# Shaping an antibody against an ACT domain-containing protein

The target is an ACT domain-containing protein from the fabids, a group of flowering plants.

Target sequence: MNLVKMVLLQVTVKTLKKGFLINVLLEKNSPGMLVSVLEAFEELGLDVLDARVSCEDSFQLEAVGRESHKNDSVDAQVVKQAVLQAIKKED

The site lies mostly on strands, where hydrophobic Leu16, Leu21, Leu49 and Val64 are accompanied by charged Lys14, Asp50 and Glu62. A loop adds Lys17 and Lys18.

The binder is an antibody Fv with a heavy chain (HC) and a light chain (LC), each numbered sequentially. Residues without a chain label belong to the target.

Starting design: VH: QVQLVQSGAEVKKPGSSVKVSCKASGGIFKKYDYSWVRQAPGQGLEWMGGIFLILDQLNYAQKFQGRVTITADESTSTAYMELSSLRSEDTAVYYCARLELFIFAIVFWGQGTLVTVSS VL: DIQMTQSPSSLSASVGDRVTITCRASQSINNDLNWYQQKPGKAPKLLIYAASTLQSGVPSRFSGSGSGTDFTLTISSLQPEDFATYYCQQTEDELFTFGQGTKVEIK

Co-folded model of the target and the binder:
Amino acid sequence: MNLVKMVLLQVTVKTLKKGFLINVLLEKNSPGMLVSVLEAFEELGLDVLDARVSCEDSFQLEAVGRESHKNDSVDAQVVKQAVLQAIKKED
Amino acid sequence: QVQLVQSGAEVKKPGSSVKVSCKASGGIFKKYDYSWVRQAPGQGLEWMGGIFLILDQLNYAQKFQGRVTITADESTSTAYMELSSLRSEDTAVYYCARLELFIFAIVFWGQGTLVTVSS
Amino acid sequence: DIQMTQSPSSLSASVGDRVTITCRASQSINNDLNWYQQKPGKAPKLLIYAASTLQSGVPSRFSGSGSGTDFTLTISSLQPEDFATYYCQQTEDELFTFGQGTKVEIK
Repeated sequence: MNLVKMVLLQVTVKTLKKGFLINVLLEKNSPGMLVSVLEAFEELGLDVLDARVSCEDSFQLEAVGRESHKNDSVDAQVVKQAVLQAIKKED
Repeated sequence: QVQLVQSGAEVKKPGSSVKVSCKASGGIFKKYDYSWVRQAPGQGLEWMGGIFLILDQLNYAQKFQGRVTITADESTSTAYMELSSLRSEDTAVYYCARLELFIFAIVFWGQGTLVTVSS
Repeated sequence: DIQMTQSPSSLSASVGDRVTITCRASQSINNDLNWYQQKPGKAPKLLIYAASTLQSGVPSRFSGSGSGTDFTLTISSLQPEDFATYYCQQTEDELFTFGQGTKVEIK
């Protein structure tokens, strides 16, 4: 069985005082990638306040997110790992 | 097209306050973030503070903490910077600037407002 | 606040010269550093963001390098329109501190 392998070009998460700036760039898109990443944000309890998305040949997501609840502890590494896991699920 | 149009030049006495306006066009005002940067004659750029409207977040440089107030009015698409307790060394051109959040850099600048503080 | 120190404060150069400007942060800022060009009477213009990414429309003779505390802007072959003042700016802590500037003058 031959699988199409995605090439990860960028997954970065910058911590802001009141949120996160998230950048994802994959060389190749796959069906369901956007949904998989958005589901990862939902599972973390992140509200997406703004985003730009391109889902053509490549996958590109630029997002600003914030924790839905003040008491939840989410840092940039947790967000990054959740995004990376979401990408692996669609690989 | 993005435009940032600032209020006109001001002449102020020491001890007074100044409020500079910056009217933004070319997008949905509340989706953007605005900084205020000043430049005294012959001097460098000095970041004063900024408002991240998407995040409802205010930041002030330590030098200006307590003297600067940055606000915004969505109904008029206008950002404001007020500097109080003016001194002669506050004489400068004051720029409003729009942050491009996703690259975390300033791309769009207003024309600048000269504020002169003299007796 | 994070302090940004540029070197040199000014320099004189000829058209075609390779020009190097440095910027040092008082603490690590990772790659959260921008470079701006300003000509007299004009607002600044973004050249480089994220330490090394060239802004759209900026000539390829401009390049940025560095991470952590030490950063460099290089102009590989100085052109007449490059005589200006250059500023670094850190954005790591959302306080966007500028360096004091470097004036590049014609020799």

All structures and binding outcomes here are computed rather than measured. Each candidate is built on, and compared with, the current lead, meaning the best design so far.

## The strand face and Lys14

The first candidate has arginine in place of HC Gln57, histidine in place of HC Leu101 and valine in place of HC Phe102. The glutamine lies against Lys17 and Lys18, the leucine touches Val64, and the phenylalanine covers Leu21, Arg52 and Glu62 through Val64. The result is a large predicted loss. No reliable pose emerges, so blame cannot be assigned, though arginine beside lysines and a shrunken hydrophobic side chain are both plausible liabilities.

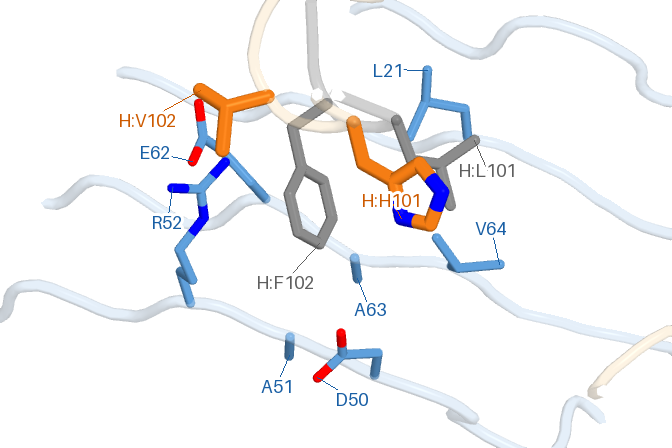
HC Val102 and His101 overlaid on the earlier pose near Leu21, Glu62 and Val64, with old side chains gray, new ones orange and target residues blue. Dashes in these pictures mark polar contacts in a single prediction; the description keeps to bonds found in a majority of the models.

Next comes glutamate in place of LC Asp32, which forms a salt bridge with Lys14 from CDR-L1. This is predicted to strengthen binding and becomes the current lead. Glutamate keeps the bridge and also rests against the lysine, so its extra length probably helps.

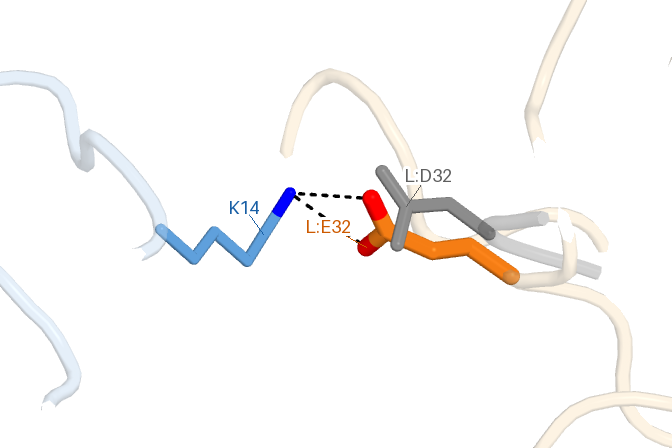
Glutamate in place of LC Asp32, beside Lys14.

Histidine in place of HC Leu101, which now touches Leu21 and Val64, is tried alone. The candidate ranks about level and is not kept. Histidine preserves those contacts and adds a hydrogen bond to Asp50, which may only repay the cost of taking a polar group out of water.

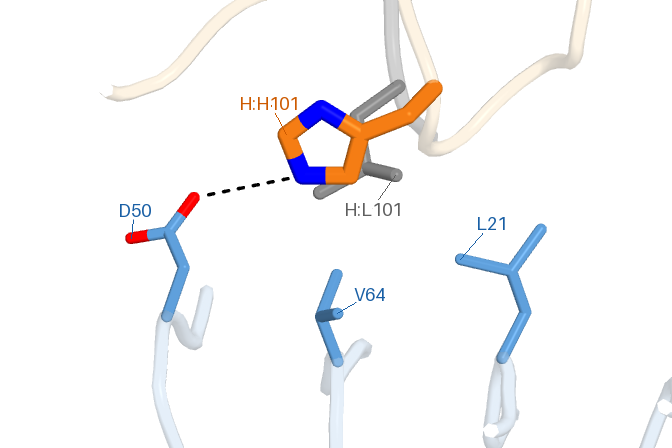
Histidine in place of HC Leu101, with Leu21, Asp50 and Val64.

## Around Leu49 and Asp50

The next candidate puts asparagine in place of HC Lys31, tryptophan in place of HC Ile54 and tryptophan in place of HC Leu101. The lysine pairs with Asp50, the isoleucine sits on Leu49 and Asp50, and the leucine meets Leu21 and Val64. It is a far poorer predicted binder, and its pose is too uncertain to read. The lost charge pair, crowding by the large rings, or both could be responsible.

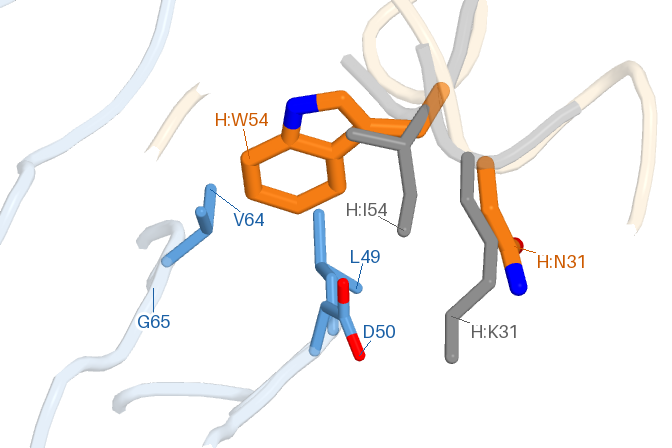
HC Trp54 and Asn31 overlaid on the earlier pose, near Leu49, Asp50 and Val64.

Within CDR-H2, another takes valine in place of HC Ile54, tyrosine in place of HC Leu55 and tyrosine in place of HC Leu58. Besides the isoleucine's contacts, these positions supply packing on Leu16, Lys18, Val64 and Arg66 (HC Leu55) and a backbone hydrogen bond to Lys17 (HC Leu58). It underperforms badly in silico. In a changed pose, HC Val54 only grazes Asp50, HC Tyr55 reaches Leu21 and Glu62, and HC Tyr58 has no lasting contact. The reshaped loop apparently no longer fits its original seat.

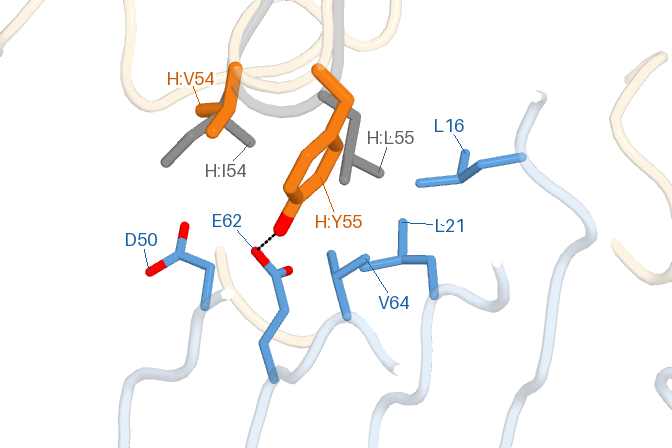
HC Tyr55 and Val54 near Leu16, Leu21, Asp50 and Glu62, with the old binder overlaid on the new pose.

## CDR-H3 and its surroundings

Isoleucine in place of HC Leu58 is combined with leucine in place of HC Phe104 and leucine in place of LC Thr91. HC Leu58 bonds to Lys17, the phenylalanine spans Lys14, Leu16 and Leu21, and the threonine brushes Lys14. This combination ranks worse. The Lys17 bond and the Leu16 contact disappear. HC Phe102 gains Asp50, but HC Lys31 and Leu101 lose packing, suggesting a spreading disturbance with no single identifiable cause.

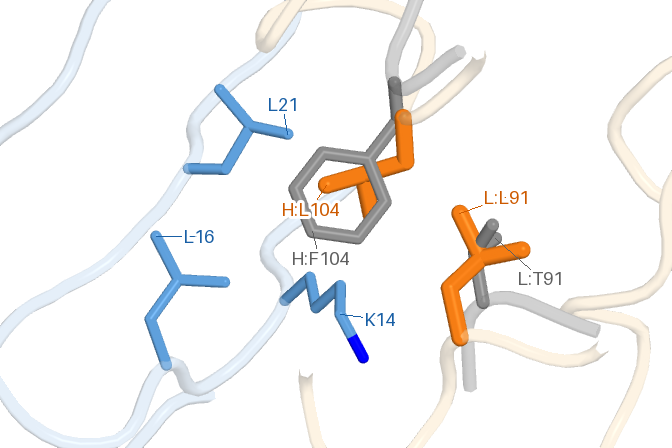
Leucine in place of both HC Phe104 and LC Thr91, with Lys14, Leu16 and Leu21.

Leucine in place of HC Phe102 changes a ring that, in the current lead, lies over Arg52, Glu62 and Ala63. A predicted loss follows. Leucine retains Arg52 and Glu62 but not Ala63, so a broad, flat side chain probably covers this strand surface better.

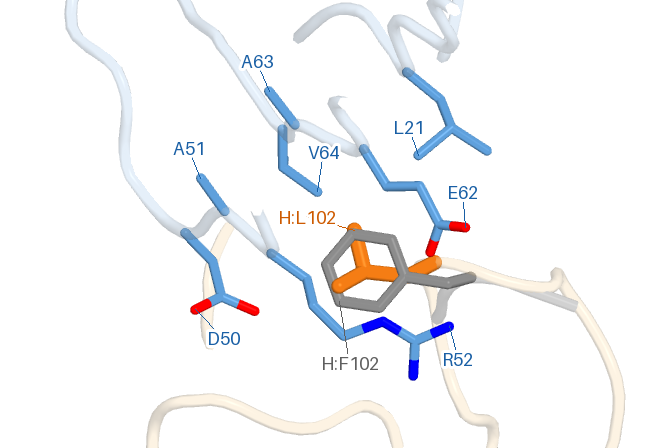
Leucine in place of HC Phe102, near Arg52, Glu62 and Ala63.

Glycine in place of HC Asp33 alters a CDR-H1 residue with no persistent target contact. The candidate outperforms the current lead in silico and replaces it. Glycine makes no stable contact either, so contacts do not explain the gain; removing a charge or freeing the backbone might.

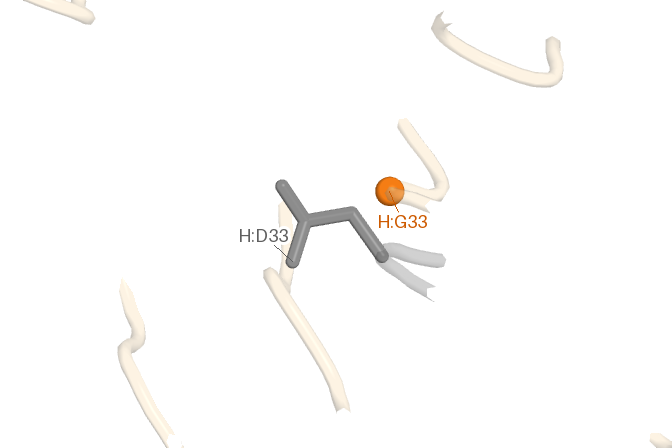
Glycine in place of HC Asp33, with no target residue close enough to draw.

## The Lys17–Lys18 loop

The following candidate has glutamate in place of HC Gln57, glutamate in place of HC Leu58 and leucine in place of HC Phe104. The glutamine hydrogen-bonds to the backbone of Lys17 and Lys18, HC Leu58 bonds to Lys17, and the ring covers Lys14, Leu16 and Leu21. Predicted binding is essentially unchanged, and the current lead stays. The glutamates preserve the old contacts without forming salt bridges. HC Asn59 gains a hydrogen bond to Lys17 while position 104 loses Leu16, so small effects may cancel.

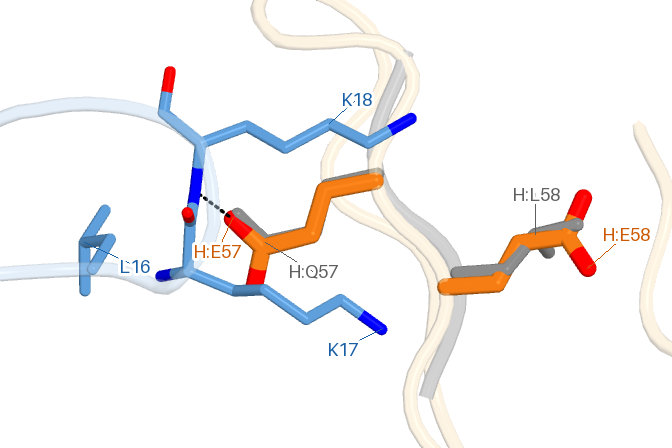
Glutamate in place of HC Gln57 and Leu58, beside Leu16, Lys17 and Lys18.

Glutamate in place of HC Gln57 returns, with proline in place of HC Leu53 and aspartate in place of LC Glu94. The glutamine holds the lysine loop as before, the leucine has no regular target contact, and LC Glu94 touches Leu16 and bonds to the Lys17 backbone. This set brings a predicted gain and is carried forward whole. HC Glu57 now also reaches Leu16, HC Asn59 bonds to Lys17, and the LC Thr91 backbone bonds to Lys14, while LC Asp94 only skims Lys17. Proline stays off the target but might stiffen CDR-H2. No substitution can be credited individually.

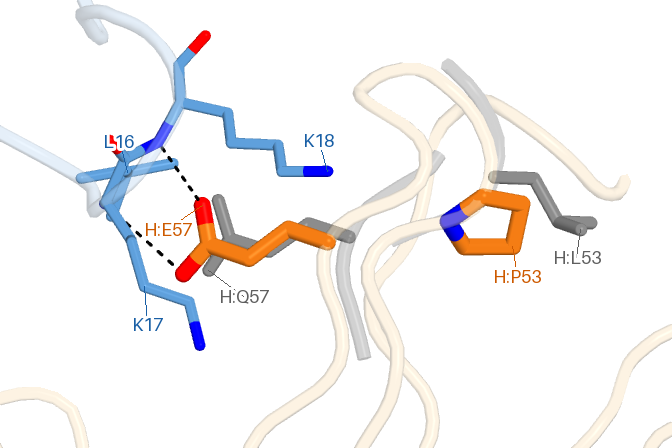
HC Glu57 and Pro53 in place of glutamine and leucine, with Leu16, Lys17 and Lys18.

Glutamate in place of HC Leu58, whose backbone bonds to Lys17, is now tested alone. It ranks about the same and is set aside. The bond survives, and the side chain seems to contribute little.

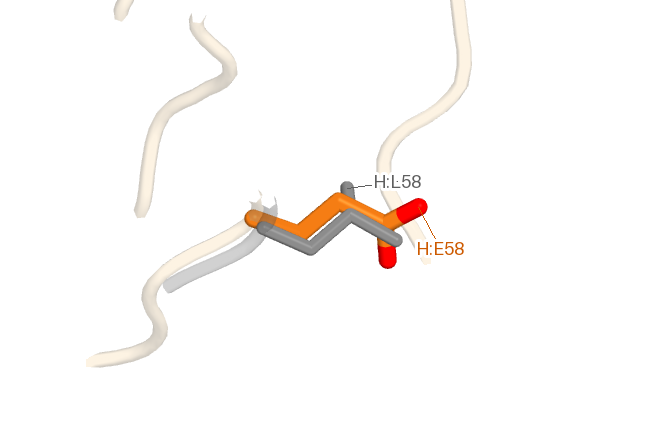
Glutamate in place of HC Leu58, with no target residue near enough to show.

## Lys14, Leu16, Leu21 and neighboring contacts

Tryptophan in place of HC Phe104 enlarges the ring over Lys14, Leu16 and Leu21. This is predicted to weaken binding sharply. Those contacts remain, and HC Leu55 and LC Asp94 even gain others, so contacts alone offer no explanation. The larger ring may fit only with strain.

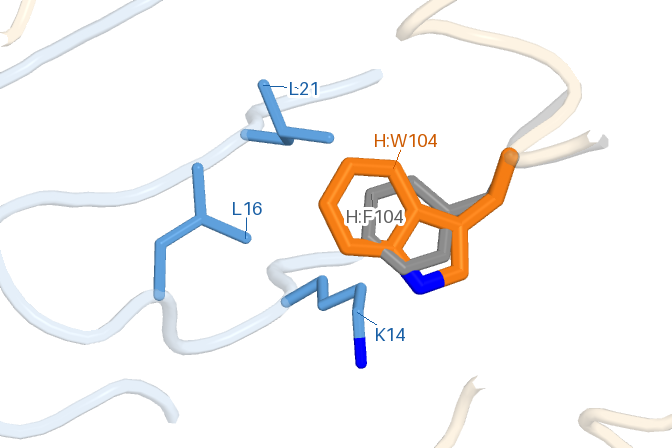
Tryptophan in place of HC Phe104, against Lys14, Leu16 and Leu21.

Glycine in place of HC Phe104 removes the side chain from that same patch. The candidate ranks far worse. Position 104 loses its hold on the target, and HC Asn59 loses its bond to Lys17. The patch probably needs a hydrophobic group to cover it.

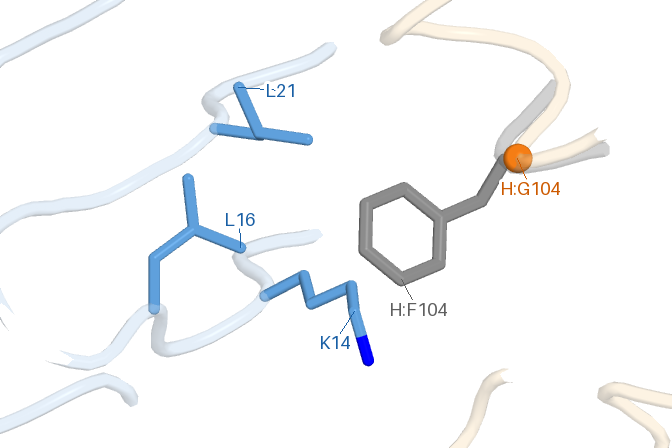
Glycine in place of HC Phe104, facing Lys14, Leu16 and Leu21.

In CDR-L3, tyrosine goes in place of LC Glu92, whose backbone hydrogen-bonds to Lys14. There is no clear predicted change, so glutamate stays. Tyrosine makes the same bond, consistent with a contact that needs no particular side chain.

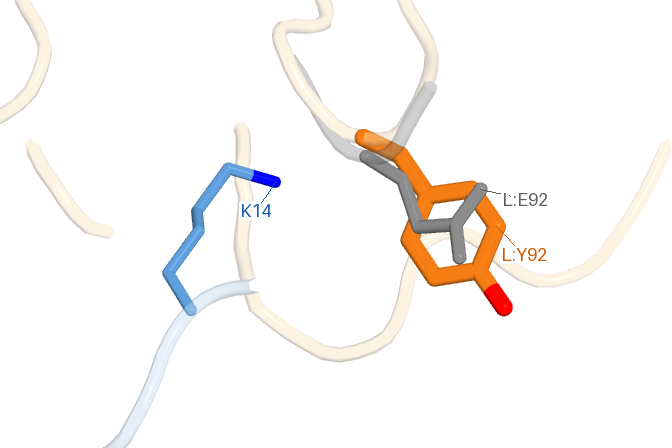
Tyrosine in place of LC Glu92, beside Lys14.

Valine in place of HC Leu58 revisits the backbone contact with Lys17. It performs on a par with the current lead in silico and is not adopted. The bond persists, as with glutamate, again suggesting that backbone placement matters most here.

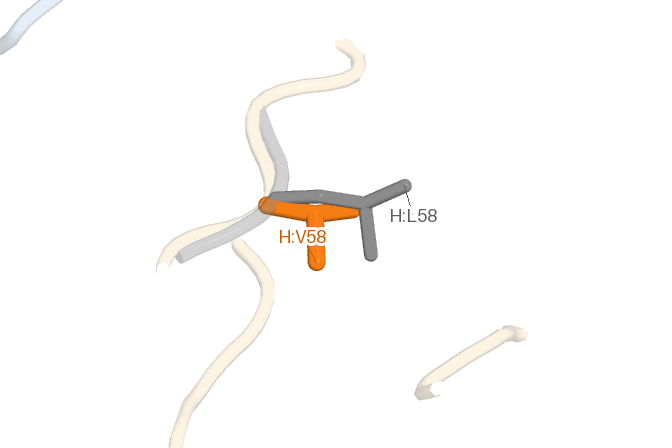
Valine in place of HC Leu58, with no target residue within drawing distance.

Leucine in place of HC Phe104, the ring on Lys14, Leu16 and Leu21, now appears alone. It is a comparable predicted binder, and phenylalanine is retained. Leucine keeps Lys14 and Leu21 but gives up Leu16, while LC Asp94 settles against Lys17. A medium-sized hydrophobic group appears sufficient, which hints that the earlier loss alongside HC Ile58 and LC Leu91 involved those partners.

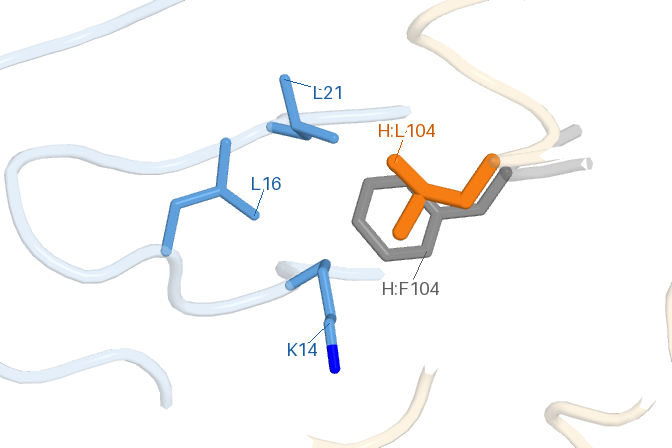
Leucine in place of HC Phe104, with Lys14, Leu16 and Leu21.

Tyrosine in place of LC Glu32 changes the salt-bridge partner of Lys14. The ranking hardly moves, and glutamate remains. Tyrosine lies against the lysine without a charge pair, and HC Leu55 picks up Leu49. Since glutamate outranks aspartate and tyrosine matches glutamate, reach and packing may matter as much as charge.

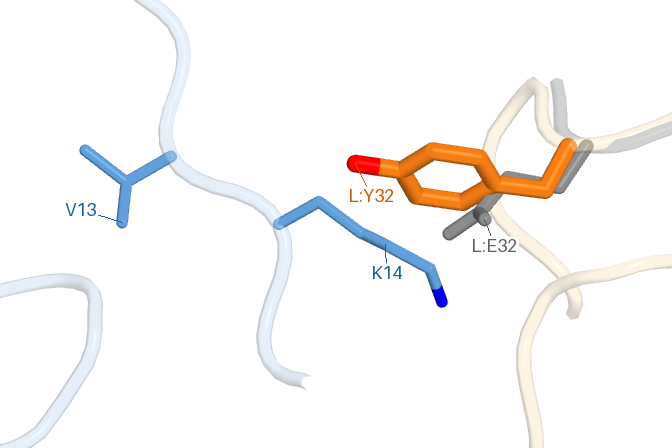
Tyrosine in place of LC Glu32, near Val13 and Lys14.

## What the target wants

The best design carries HC Gly33, Pro53 and Glu57 with LC Glu32 and Asp94. It ranks far better than the starting design, and its interface is predicted with confidence.

Final design: VH: QVQLVQSGAEVKKPGSSVKVSCKASGGIFKKYGYSWVRQAPGQGLEWMGGIFPILDELNYAQKFQGRVTITADESTSTAYMELSSLRSEDTAVYYCARLELFIFAIVFWGQGTLVTVSS VL: DIQMTQSPSSLSASVGDRVTITCRASQSINNELNWYQQKPGKAPKLLIYAASTLQSGVPSRFSGSGSGTDFTLTISSLQPEDFATYYCQQTEDDLFTFGQGTKVEIK

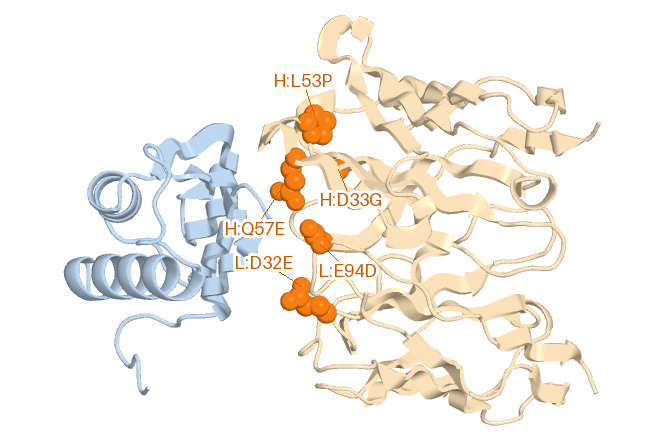
The final complex, with the target pale blue, the binder pale orange and side chains that differ from the start as orange spheres.

The predictions favor hydrophobic cover for the strands: phenylalanine at HC 102 over Leu21 and Glu62 through Val64, and phenylalanine or leucine at HC 104 against Lys14 and Leu21. HC 101 accepts leucine or histidine. HC Lys31 pairs with Asp50, while HC Ile54 and Leu55 cover Leu49, Leu16 and Val64. These appear worth keeping, though they are changed only in combinations.

For Lys14, the predictions favor a side chain at LC 32 that can reach and lie against it, either glutamate or tyrosine. The lysine loop is held by hydrogen bonds from HC 56 through 59, with glutamate at 57 in the best design. HC 58 and LC 92 bond through their backbones and tolerate varied side chains. Glycine is preferred to aspartate at HC 33, despite making no steady contact.

The predictions argue against tryptophan or glycine at HC 104, a smaller aliphatic residue at HC 102, and combinations that add several bulky rings around HC 54, 55, 58 and 101.